Designing a nanobody against the KH-like domain of GTPase Der

The surface this nanobody covers is largely helical, with acidic side chains beside a hydrophobic patch, and it extends onto a strand and nearby loops. It belongs to the KH-like domain of the GTPase Der from Levilactobacillus brevis.

Target sequence: KRVQSATLNDVVMDAIALNPTPSDNGKRLRVYYATQVAIAPPTFVVFVNDPKMMHFSYERFLENQIREHFDFEGTPIHLIERARK

Starting nanobody: EVQLVESGGGVVQPGRSLRLSCAASGFTLSNYKIHWVRQAPGKGLEWIGNIKPDGSTRYNPSLKSLVTISRDDSTNTLYLQMNSLRAEDTAIYYCARIDYDYETGDVTVYWGKGTLVTVSS

The predicted pose of the binder on its target:
Amino acid sequence: KRVQSATLNDVVMDAIALNPTPSDNGKRLRVYYATQVAIAPPTFVVFVNDPKMMHFSYERFLENQIREHFDFEGTPIHLIERARK
Amino acid sequence: EVQLVESGGGVVQPGRSLRLSCAASGFTLSNYKIHWVRQAPGKGLEWIGNIKPDGSTRYNPSLKSLVTISRDDSTNTLYLQMNSLRAEDTAIYYCARIDYDYETGDVTVYWGKGTLVTVSS
């Protein structure tokens, strides 16, 4: 199933507002937007300033938010981080 | 100065309804996405939902049937209607304006001071 991009971004942005992204050496992971790029399995790209700053625990948090809000329970989903050009 | 002030909290019996208010000053509510968030004693923040400038709303799936967010633009006031209250709804309830800068990725949150709701027999 494919989710609406506006709704996906609402979910992701609200999640990071209430559970701040990781920071390292005075630099904070910035999330700019997200989009769905595949449906089988559901795959989402999150555009960020530095993909290497996405810790596995925070990535899992975002996956769980997407899974819960869009009802993907029991479904493996993929989250990919890409730098914004 | 951006300010948000919640009111309407108190002690309420299980099964009852309660409406909370959030009075905004220093900005026009209808120009911003505004959120309701709660924090139960000893717990982290739980997002309840929001209302967007166009009036559309989004809710936490676990709370969707129990809550309604509305806005009165003439009084610059946001409301949270809560129905069928349970003991687990005991929390401090906050309204929040969350500004997201898509160019920089910066997030700024303007919190109210909170209003306590205690659901107890």

All structures and outcomes here are computed predictions, so experiments might tell a different story. Numbering runs sequentially along each chain rather than by an antibody scheme, and residues belong to the binder unless identified as the target's. Each variant is made from the best design so far, the incumbent, and compared with it.

1. Q: What happens when R58K and Y59T in CDR2 are combined with T104Y in CDR3? A: The set is predicted to weaken binding and is dropped. In the incumbent, R58 forms salt bridges with target D10 and D14, lies against target D10 and V11, and hydrogen-bonds to the target backbone at D10. Y59 only grazes target H69, as T104 does target R30 and Y32. The variant cannot be placed reliably on the target, and no single swap can take the blame.

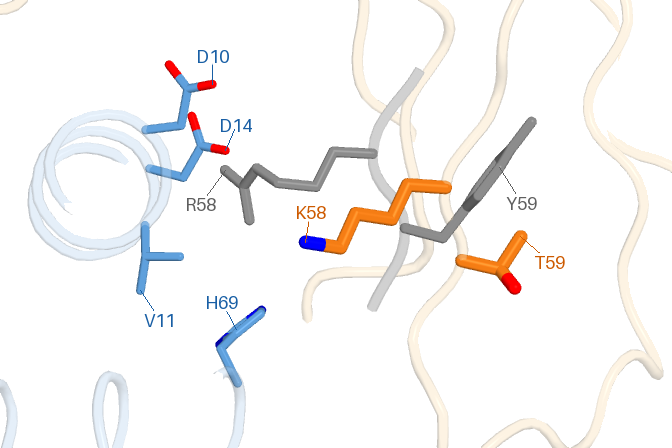
R58K and Y59T, with old side chains in gray, new ones in orange, and target D10, V11, D14 and H69 in blue. Here and below, any dashes link polar atoms that lie close in one sampled model; the text follows the consensus of the predictions, so the two can differ.

2. Q: How does G105E in CDR3 fare? A: Predicted binding is reduced, so glycine stays. G105 skims target R30, V31 and Y32. Glutamate might crowd this spot or restrict the loop's shape, but the new complex is too uncertain to show either.

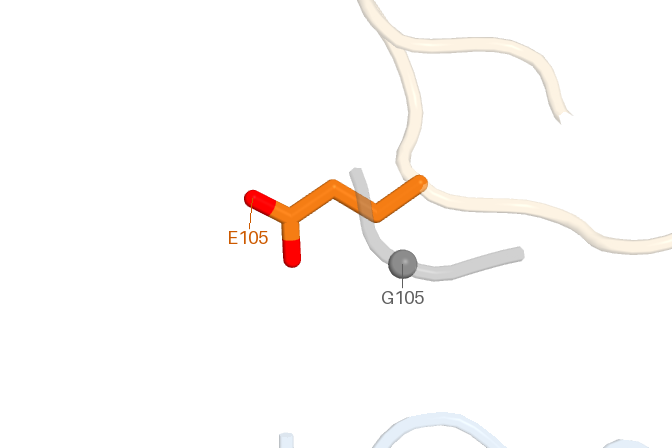
G105E, with the old binder overlaid on the new pose and no target residue near enough to draw.

3. Q: What does R58K do on its own? A: It is predicted to be harmful, and the incumbent stands. Lysine keeps the positive charge that arginine presents to target D10 and D14, but lacks its flat, branched hydrogen-bonding group. Charge alone therefore seems a poor guide here, although there is no dependable pose to confirm why.

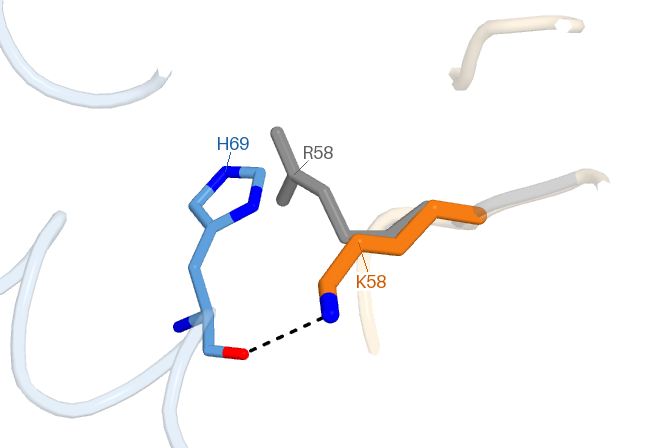
R58K and target H69, with the old binder overlaid on the new pose.

4. Q: What comes of V109I, which adds a carbon in CDR3? A: Predicted binding is improved, and this variant becomes the incumbent. Valine has no lasting contact with the target, whereas isoleucine just reaches target A17. Extra hydrophobic cover on the helix may help, though so light a touch is a thin explanation.

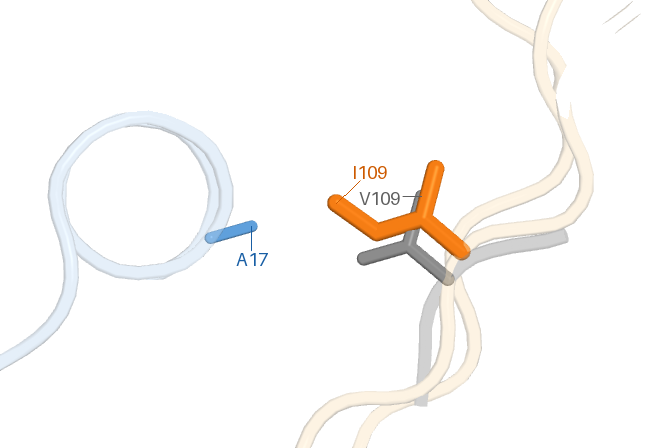
V109I beside target A17.

5. Q: What is the effect of K33M in CDR1? A: It is predicted to weaken binding greatly and is discarded. K33 forms salt bridges with target D10 and D14, about one helical turn apart. Methionine has similar length but no charge to offer them, and the variant finds no trustworthy pose. Lost charge pairing is the likely cause.

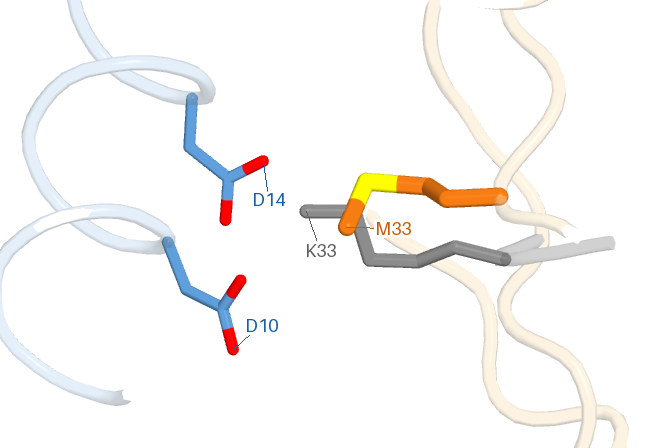
K33M with target D10 and D14.

6. Q: How does CDR3 respond to Y102V? A: Predicted binding is essentially unchanged, so the incumbent remains. There, the tyrosine only brushes target M13, Y32 and R84; valine makes a backbone hydrogen bond to target R84. Y100 gains contact with target Y32 and I109 settles against target A17, while K52 loses its salt bridge to target D10 and P61 leaves target E68. These shifts may cancel out.

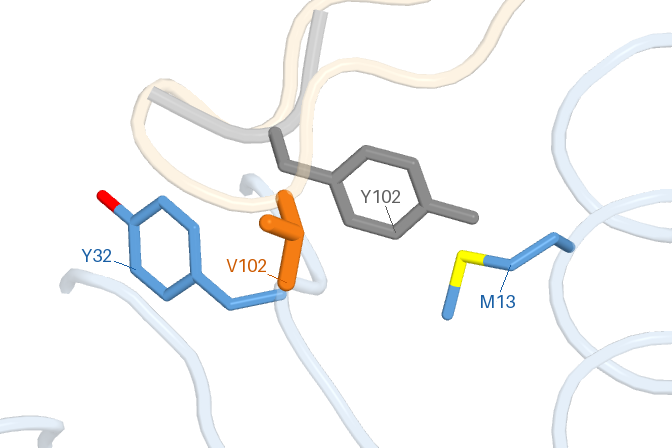
Y102V with target M13 and Y32.

7. Q: What follows from R58L, a hydrophobic swap in CDR2? A: It is predicted to be harmless, but is not adopted. Leucine gives up arginine's contacts with target D10, V11 and D14, and rests against target H69 in place of a hydrogen bond. N50 loses its hydrogen bond to target D14 and K52 its salt bridge to target D10, while H35 meets target D14. The new packing may offset the polar losses in this incumbent.

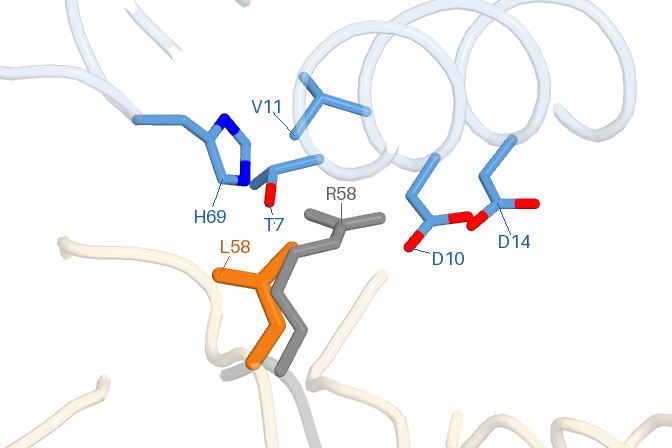
R58L with target T7, D10, V11, D14 and H69.

8. Q: And R58N, which puts a short polar group there? A: Predicted binding is reduced, and arginine stays. Asparagine keeps no consistent contact with the target, and P61 comes away from target H69. H35 and Y100 find new hydrogen bonds to target D14, though Y100 loses one to the backbone of target V31. Asparagine seems to supply neither arginine's reach nor leucine's packing.

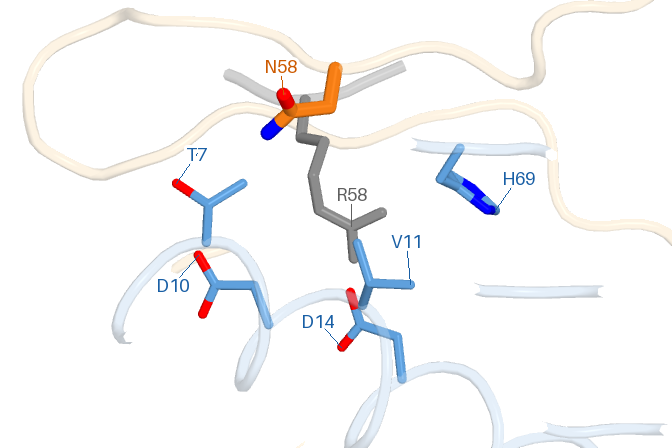
R58N with target T7, D10, V11, D14 and H69.

9. Q: What does L29I do in CDR1? A: The swap is predicted to be neutral and is set aside. Neither isomer engages the target steadily. Y102 picks up packing against target N9 and Y33, with no evident benefit.

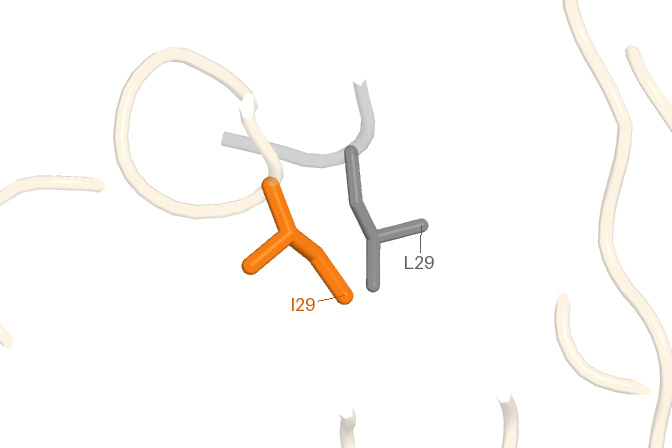
L29I, with no target residue close enough to show.

10. Q: What happens when R58A trims that CDR2 side chain to a methyl group? A: It is predicted to weaken binding, so the incumbent holds. Alanine replaces none of arginine's contacts, and N50, K52 and P61 lose their links to target D14, D10 and E68, respectively. H35 packing on target D14 and Y100 bonding to the target backbone at M13 and D14 apparently fail to compensate.

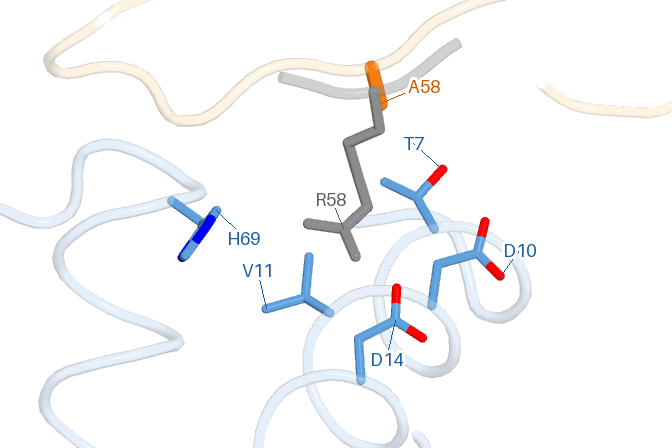
R58A with target T7, D10, V11, D14 and H69.

11. Q: How does V107I in CDR3 turn out? A: It is predicted to strengthen binding and is carried forward. Valine lies against target A17, while isoleucine spans both target I16 and A17. The added carbon probably shields more of this nonpolar helix surface from water.

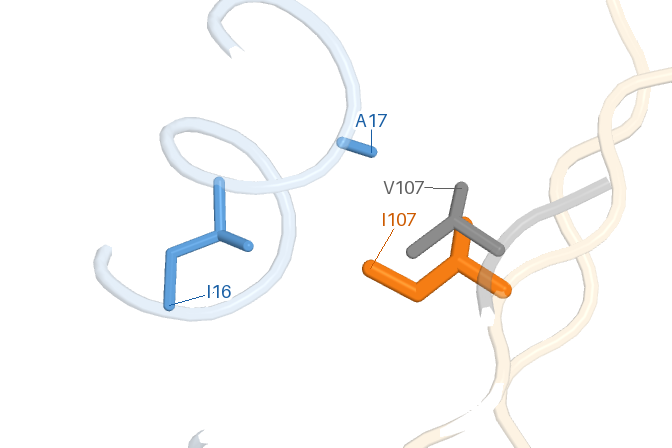
V107I with target I16 and A17.

12. Q: What about I107A at the same position? A: This swap is predicted to be harmful, and isoleucine stays. Alanine loses target I16 and scarcely reaches target A17. New packing by K33, H35 and I98 on target D10, D14 and L18, respectively, does not appear to make up for it. From alanine through valine to isoleucine, greater hydrophobic reach seems to cover this patch better.

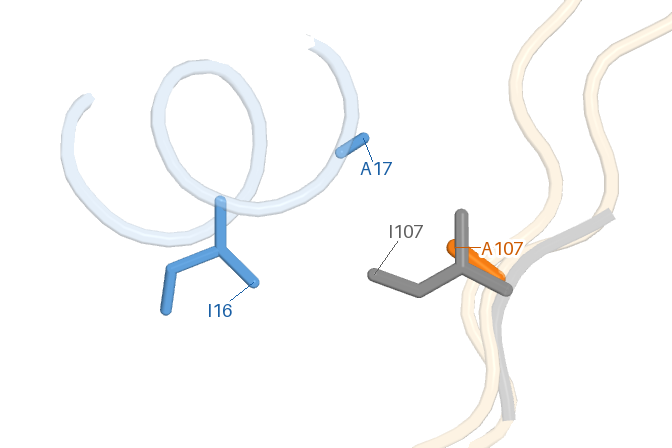
I107A with target I16 and A17.

13. Q: What results from R58Y, an aromatic swap in CDR2? A: Predicted binding is reduced, leaving the incumbent in place. Tyrosine leans on target H69 and abandons arginine's contacts with target D10, V11 and D14. H35 takes over from N50 in hydrogen-bonding to target D14, and P61 loses target H69. Here the ring seems a poor exchange for the charged contacts.

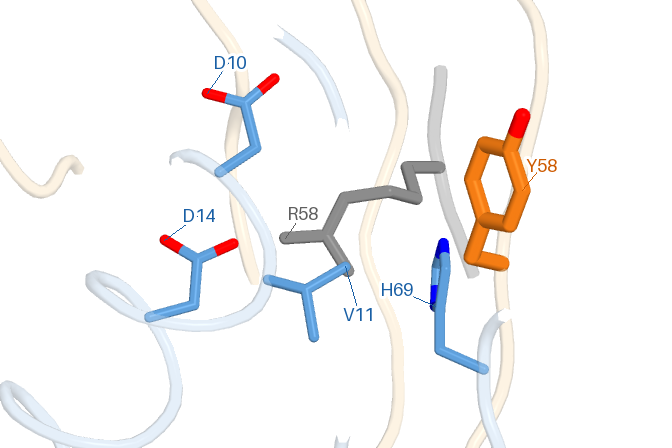
R58Y with target D10, V11, D14 and H69.

14. Q: What do L29I in CDR1 and Y100H and D101S in CDR3 do together? A: They are predicted to be helpful, and all three enter the incumbent. Like the tyrosine, H100 rests on target M13, but it also meets target Y32 and hydrogen-bonds to the backbone of target V31. Positions 29 and 101 make no persistent target contact before or after. The smaller ring may fit better between helix and strand, but it is not tested alone, so the credit belongs to the set.

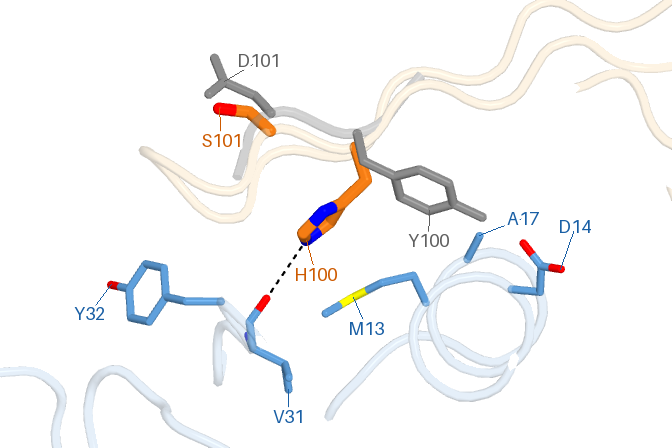
Y100H and D101S with target M13, D14, A17, V31 and Y32.

15. Q: What changes with D106E, a longer acid in CDR3? A: Predicted binding is about the same, so aspartate is retained. Either side chain forms a salt bridge with target R30, whose flexibility probably absorbs the difference in length. I109 also gains packing against target A17.

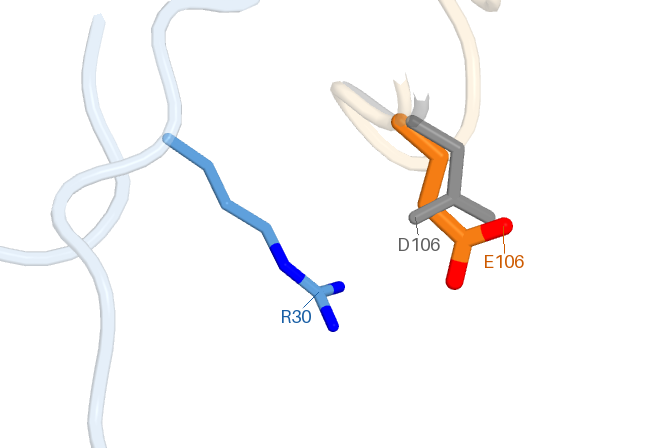
D106E with target R30.

16. Q: How does R58L fare in the present incumbent? A: It is predicted to be very harmful and is rejected. Arginine here forms salt bridges with both target D10 and D14, alongside its packing and hydrogen bonds; leucine merely lies against target H69. N50 and K52 again lose their polar links, and W47 now loses target H69, although K33 and I98 gain contacts. In variant 7, the arginine being replaced has no salt bridge to target D10, so the same swap may cost more now because it dismantles a fuller network.

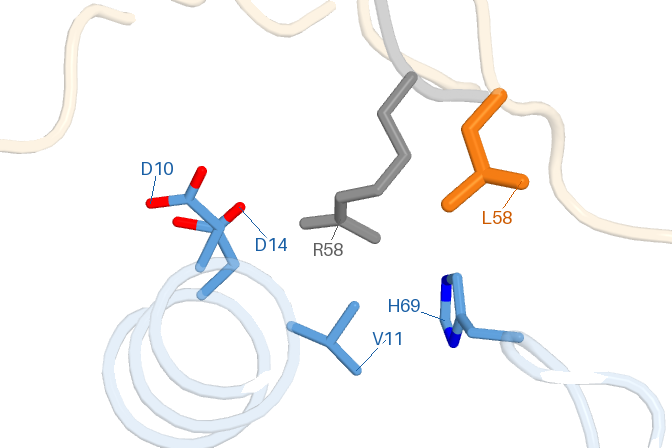
R58L with target D10, V11, D14 and H69.

17. Q: And R58N in this setting? A: Predicted binding is sharply reduced, and arginine remains. Asparagine again has no stable hold on the target, while N50, K52 and P61 lose their links to target D14, D10 and H69, respectively. Added packing by I98, Y102 and I109 seems unable to replace the network around the target's aspartates.

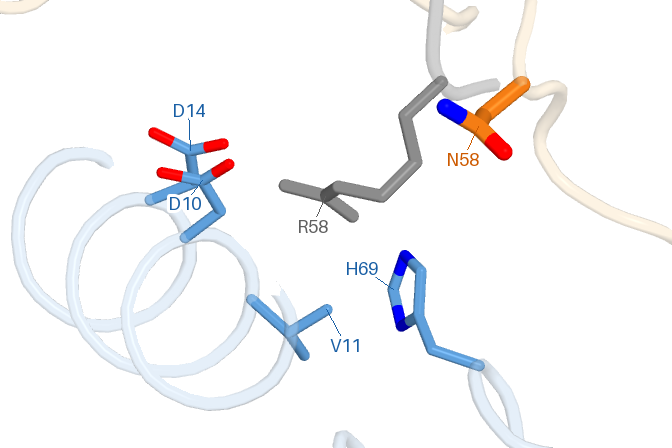
R58N with target D10, V11, D14 and H69.

18. Q: What happens when D106Q exchanges the CDR3 acid for an amide? A: The swap is predicted to be harmless, though it does not displace the incumbent. The salt bridge to target R30 becomes a hydrogen bond, T104 loses its backbone hydrogen bond to that residue, and I109 gains packing on target A17. A polar partner appears sufficient at position 106, even without a charge.

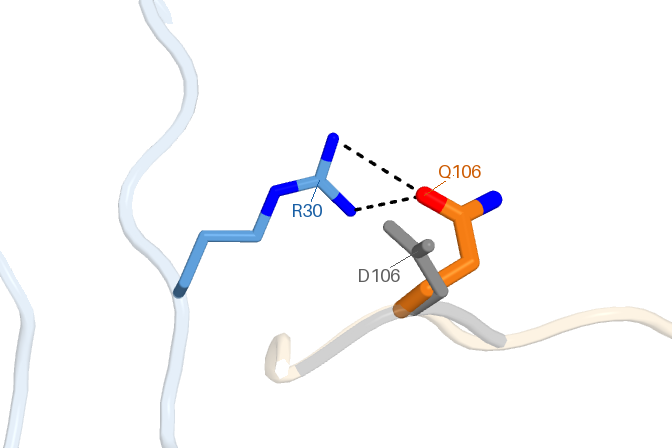
D106Q with target R30.

19. Q: What is the effect of I34M in CDR1? A: It is predicted to strengthen binding, making this variant the incumbent. Neither side chain maintains contact with the target, so the contacts do not explain the gain. This position usually points into the nanobody core and might influence how neighbouring K33 is held, but that is conjecture.

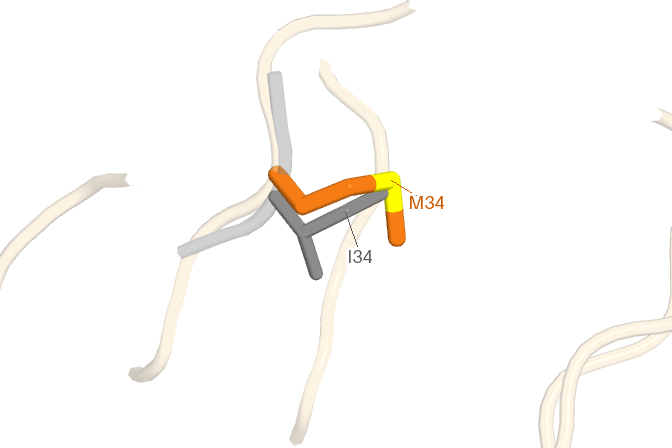
I34M, with no target residue within drawing range.

The best design overall is variant 19, which carries L29I, I34M, Y100H, D101S, V107I and V109I. Its predicted binding is greatly improved over the start, and its interface is modelled with confidence.

Final nanobody: EVQLVESGGGVVQPGRSLRLSCAASGFTISNYKMHWVRQAPGKGLEWIGNIKPDGSTRYNPSLKSLVTISRDDSTNTLYLQMNSLRAEDTAIYYCARIDHSYETGDITIYWGKGTLVTVSS

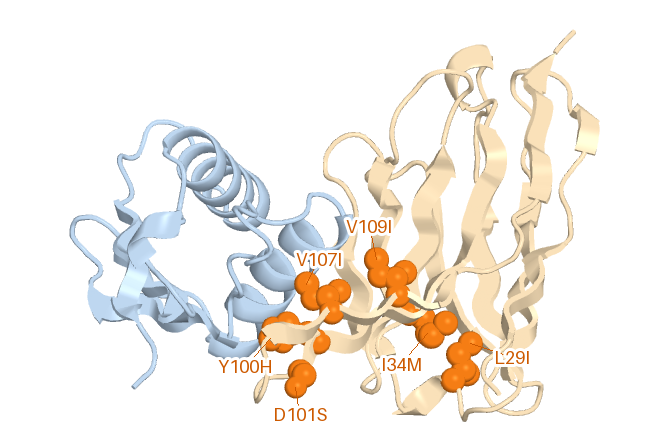
The whole final complex, with the target in pale blue, the binder in pale orange, and side chains that differ from the start as orange spheres.

What, then, does this target want from a binder? The predictions favor a positively charged, hydrogen-bonding cluster around target D10 and D14, supplied by K33, N50, K52 and R58. They argue against removing the charge at 33 or replacing arginine at 58, even with lysine. Leucine at 58 is tolerated in an early incumbent but very costly in a later one, so tolerance should not be assumed to carry over.

Beside that cluster, the predictions favor hydrophobic cover: I107 over target I16 and A17, I98 and I109 on target A17, and framework V37, W47 and W111 around target L18. Isoleucine is preferred to valine at 107 and 109, and shrinking 107 to alanine is best avoided.

Toward the strand and loops, the favored design places H100 against target M13 and Y32 and the backbone of target V31, with I29 and S101 as accompanying swaps. There is more freedom at 102, which accepts tyrosine or valine, and at 106, where either acid or glutamine can meet target R30. Away from direct contact, the predictions also favor methionine at 34.